Interviewer: The target is endoribonuclease YbeY from Alphaproteobacteria: MSTPLEIELVEQAGDWSQFDAEALLAGLPAAVAAHERADGVVTVALADDATLRDLNSRFRGKDRPTNVLSFPAAGIGVGGEDHHLGDVILARETLWREAAEQNKKPEHHFIHLVAHGILHVLGHDHIEDDEAERMEALEVAILAEMGVPDPYAETEAGAAFASSTRN

The starting minibinder is: SLPEELIEKFKKVGDIDLLMHLSAMRILKEFEKEAKTQDFEDVLERYGNYLRKLFEQSGAYSEEEIEKMVKIFKEFYRSQ

Designer: All structures and binding effects here are computed, not measured experimentally.

Interviewer: What does D17→L do in the binder?

Designer: D17 sits in a loop against target R58 and F59. With leucine, the design is expected to be a weaker binder. No reliable bound arrangement emerges, perhaps because a negative charge suits the neighborhood of R58.

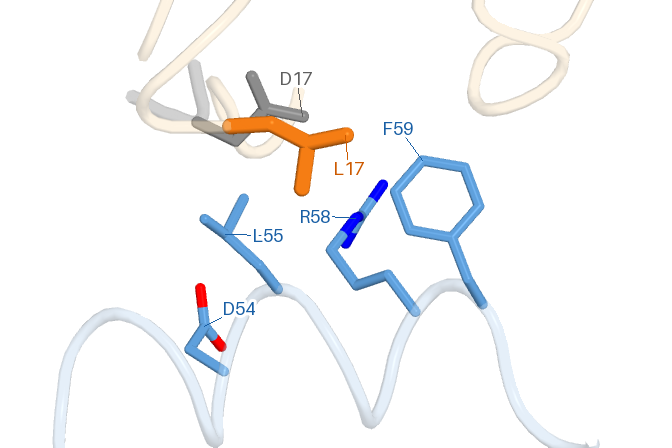
D17→L, with the old side chain gray, the new one orange, and target D54, L55, R58 and F59 blue. Each close-up shows one of several predicted models, with close polar atoms joined by dashes; some don't hold up in repeat predictions, and the text doesn't count them.

Interviewer: And Y50→M, in helix 3?

Designer: The tyrosine rests on target V78. Predicted binding is about the same, so the starting sequence remains the working design. Methionine only grazes target G79, and binder Y47 loses V78, suggesting that this packing is dispensable here.

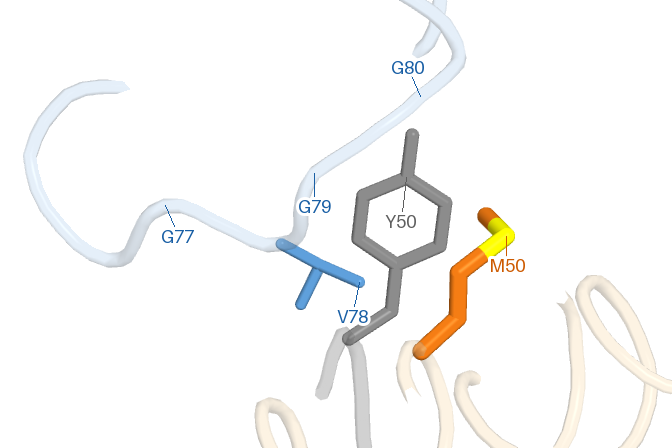
Y50→M beside target G77, V78, G79 and G80.

Interviewer: What about L18→D, in helix 2?

Designer: L18 lies against target Q12, T51, L55 and I89. A weaker binder is expected, and its placement is uncertain. This partly hydrophobic patch probably offers a carboxylate little compensation for shedding water.

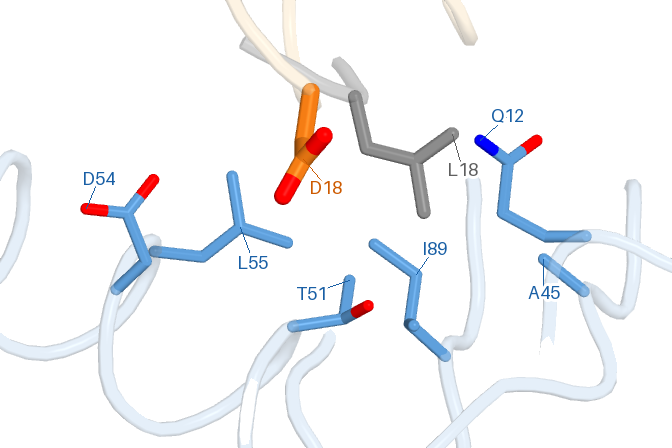
L18→D near target Q12, T51, L55 and I89.

Interviewer: How does Q57→K fare?

Designer: Q57, in helix 3, just brushes target A74 and I76. This variant is expected to be a much stronger binder and becomes the working design. Lysine settles against A74. Elsewhere, binder R26 gains a salt bridge to target E81, binder I27 meets E81 too, and binder E30 reaches target G80, while E30 and binder Y47 leave target V78. The benefit may come from a changed fit along this whole target loop.

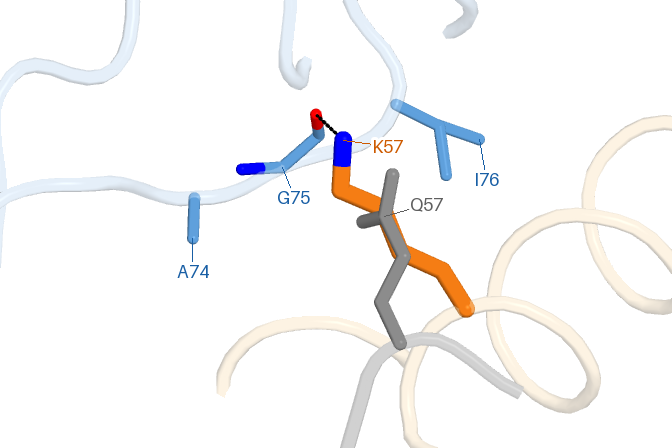
Q57→K beside target A74, G75 and I76.

Interviewer: What happens with L22→Q?

Designer: In the working design, this helix 2 leucine touches target V10. Glutamine is expected to make a much weaker binder, with no dependable docking. A polar amide likely suits that hydrophobic strand surface poorly.

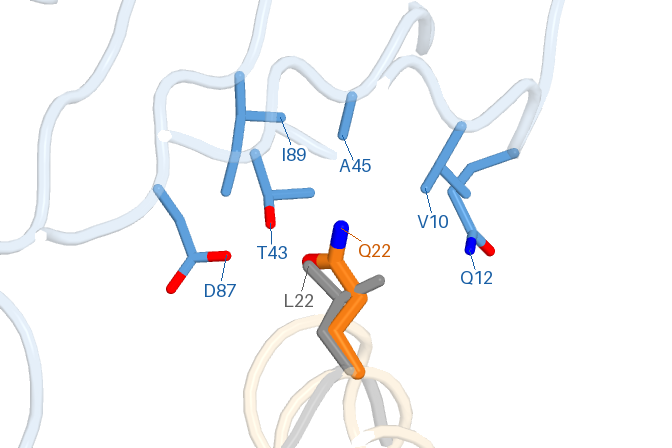
L22→Q near target V10, Q12, A45 and I89.

Interviewer: And E30→F, further along helix 2?

Designer: E30 lies against target G79 and G80. The expectation is a weaker binder. Phenylalanine contacts target V78 and D82, and binder Y47 shifts from G79 to V78, but binder R26 and I27 lose target E81. Those losses, including a salt bridge, may outweigh the new packing.

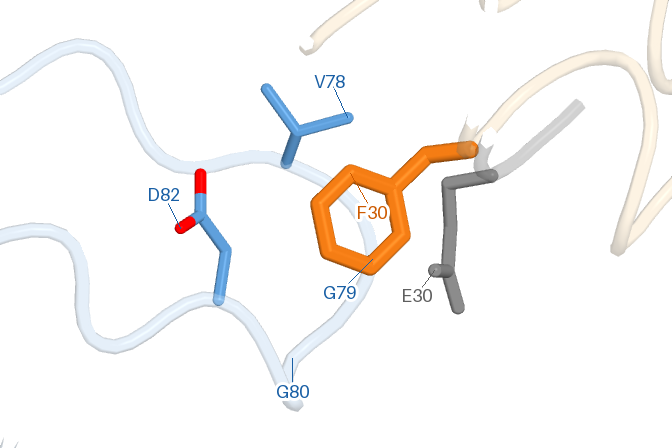
E30→F beside target V78, G79, G80 and D82.

Interviewer: What about R26→A together with K29→H?

Designer: Both are in helix 2. R26 hydrogen-bonds to target T43 and H84 and forms salt bridges with E81 and D87, whereas K29 has no consistent partner. The pair is expected to give a much weaker binder, which cannot be placed reliably. Losing the arginine's network is a plausible cause, though neither substitution is tested alone.

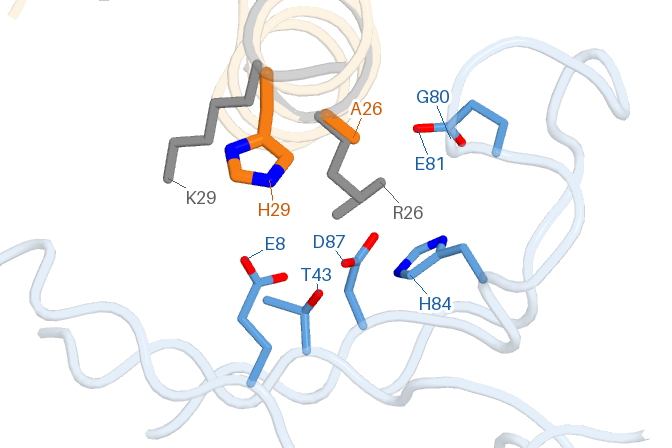
R26→A and K29→H laid onto the earlier design's pose, near target T43, E81, H84 and D87.

Interviewer: And H21→K with S23→R?

Designer: On that same helix, H21 has no lasting target contact and S23 skims target E81. This variant is expected to be a stronger binder, and both substitutions enter the working design. R23 hydrogen-bonds to the backbone of target F71 and P72, rests on A73 and forms a salt bridge with D87. K21 merely grazes target Q12. Nearby packing shifts, with binder L18 losing target L55 and I89. Arginine's reach may explain the gain, but this pair does not separate the contributions.

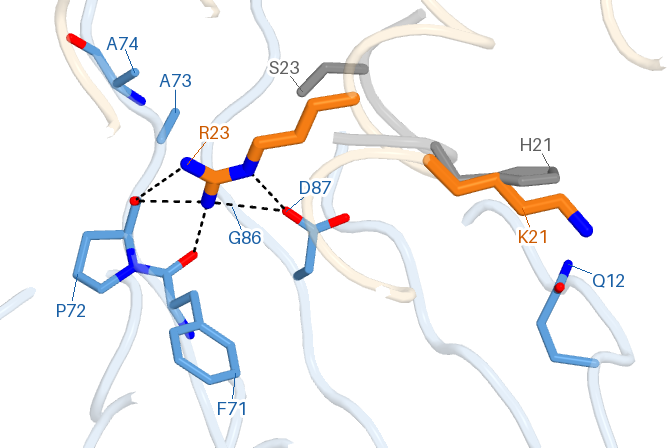
S23→R and H21→K near target Q12, F71, P72, A73 and D87.

Interviewer: What does V70→I do?

Designer: V70, in helix 4, makes no regular contact with the target. Expected binding is essentially unchanged, and the working design keeps valine. Isoleucine finds no partner either, which may explain the indifference, although binder Y50 loses target I76.

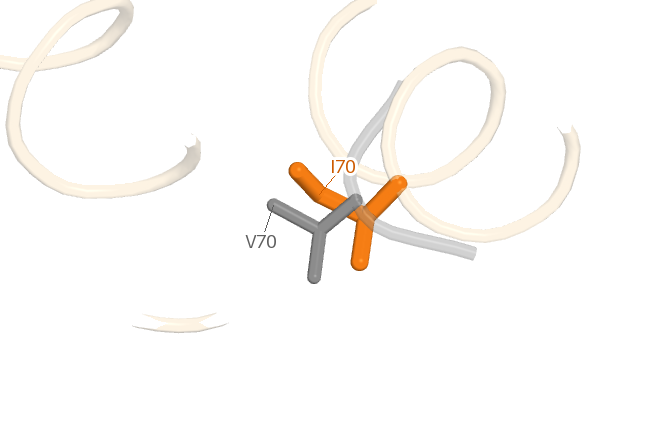
V70→I, with no target residue close enough to draw.

Interviewer: How about L18→V?

Designer: L18 now touches target Q12 and T51. Valine is expected to yield a stronger binder and joins the working design. It keeps both contacts, while binder L22 moves from Q12 to target V10. A smaller, still nonpolar side chain may let that neighbor find a better hydrophobic fit.

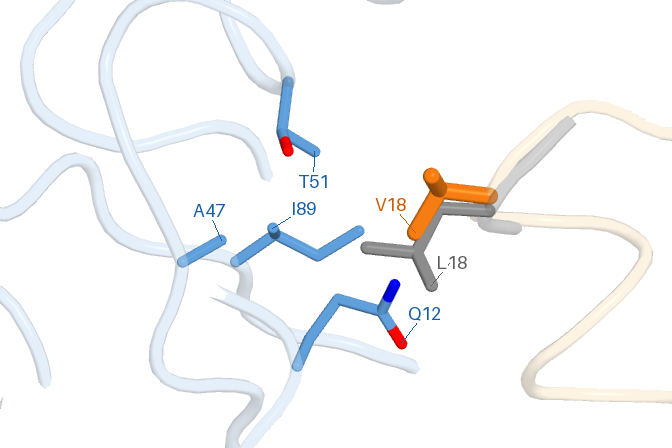
L18→V near target Q12, A47, T51 and I89.

Interviewer: What follows from L19→D plus K53→R?

Designer: L19, in helix 2, nestles against target F59, F71 and D87, and K53, in helix 3, against target I76. A much weaker binder is expected, with no trustworthy bound structure. Placing aspartate among aromatic rings and beside another acid seems the likelier problem, but K53→R could contribute.

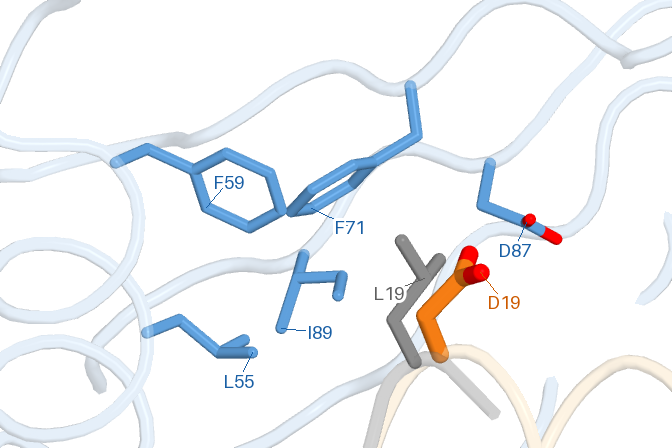
L19→D near target L55, F59, F71, D87 and I89.

Interviewer: And R23→K?

Designer: R23 engages the backbone of target F71 and P72, along with A73 and D87. Although it keeps the charge, the variant is expected to be a much weaker binder. Lysine holds no stable contact, and binder R26 trades target E8 and D82 for bonds to T43, H84 and D87. Position 23 apparently needs arginine's flat guanidinium group, which can donate hydrogen bonds across a broad span.

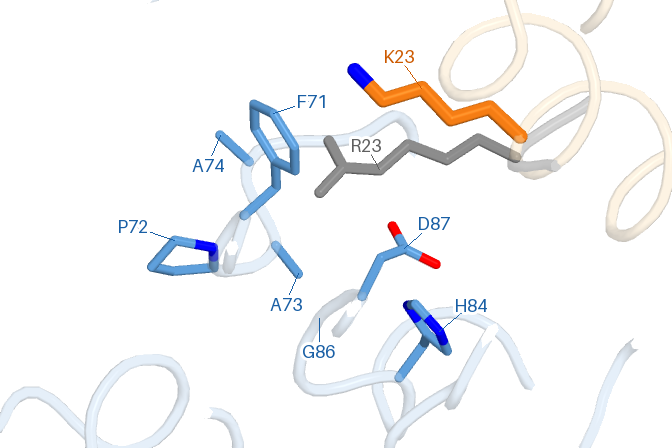
R23→K near target F71, P72, A73 and D87.

Interviewer: What about V18→T with R23→M?

Designer: V18 contacts target Q12 and T51, while R23 links the target backbone and D87. Together the substitutions are expected to produce a much weaker binder, whose position is unresolved. Methionine cannot replace arginine's polar bonds, and threonine adds polarity at a packing site. Either or both could be responsible.

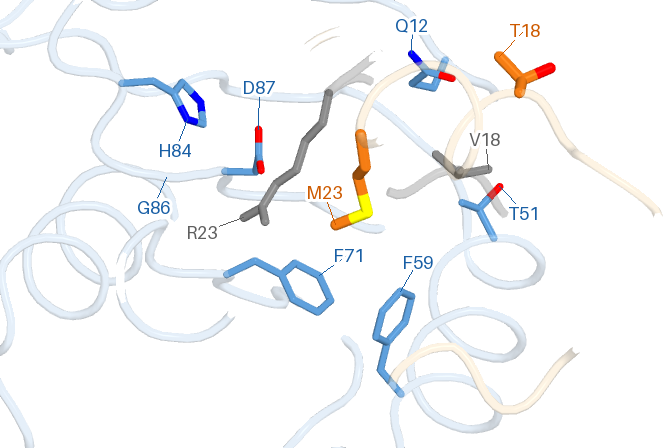
R23→M and V18→T near target Q12, T51, F71 and D87.

Interviewer: How does L22→H fare?

Designer: L22 now sits on target V10, A45 and I89. With histidine, a much weaker binder is expected. The ring touches V10 and hydrogen-bonds to target Q12, but leaves A45 and I89. As with glutamine, a polar group seems a poor substitute for leucine here.

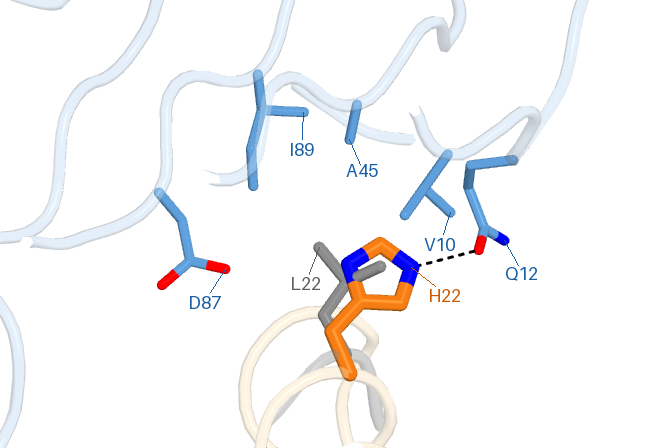
L22→H near target V10, Q12, A45 and I89.

Interviewer: And R23→G?

Designer: That removes the side chain contacting target F71, P72, A73 and D87. The result is expected to be a much weaker binder. Glycine makes no persistent contact, and binder L22 loses target A45 and I89. The missing arginine bonds probably matter most, as with lysine, and glycine may also loosen the helix.

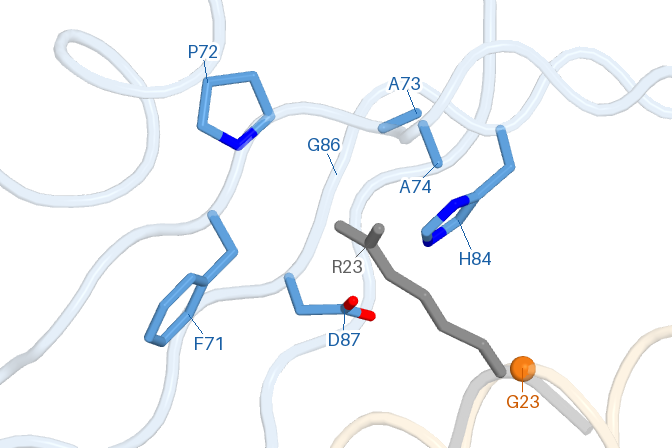
R23→G near target F71, P72, A73 and D87.

Interviewer: Which design comes out best overall?

Designer: The working design carrying L18→V, H21→K, S23→R and Q57→K. It is expected to be a much stronger binder than the start, and its interface is modelled with confidence.

Its sequence is: SLPEELIEKFKKVGDIDVLMKLRAMRILKEFEKEAKTQDFEDVLERYGNYLRKLFEKSGAYSEEEIEKMVKIFKEFYRSQ

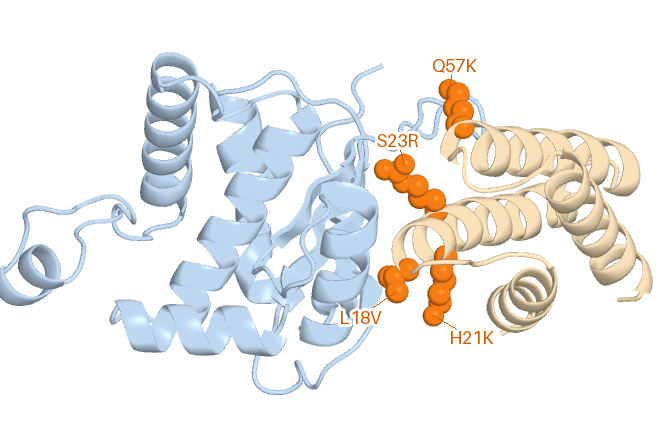
The final complex, with the target pale blue, the binder pale orange and the substituted side chains as orange spheres.

Interviewer: What does this target want from a binder?

Designer: The predictions favor a helix 2 that combines nonpolar packing with arginine bonds. That means leucine at 22 for target V10, A45 and I89, compact valine at 18 for target Q12 and T51, and arginine specifically at 23 for target D87 and the F71 and P72 backbone. Binder L19, against target F59 and F71, and binder R26, now paired with target E8 and D82, also look worth keeping, though each changes only alongside another substitution.

Around that core, the predictions favor aspartate at 17 near target R58, and lysine at 57, which ends up hydrogen-bonded to the backbone of target A74. Methionine at 50 and isoleucine at 70 make little difference. They argue against aspartate at 18 and probably 19, polar residues at 22, leucine at 17, phenylalanine at 30, and replacing R23, even with lysine.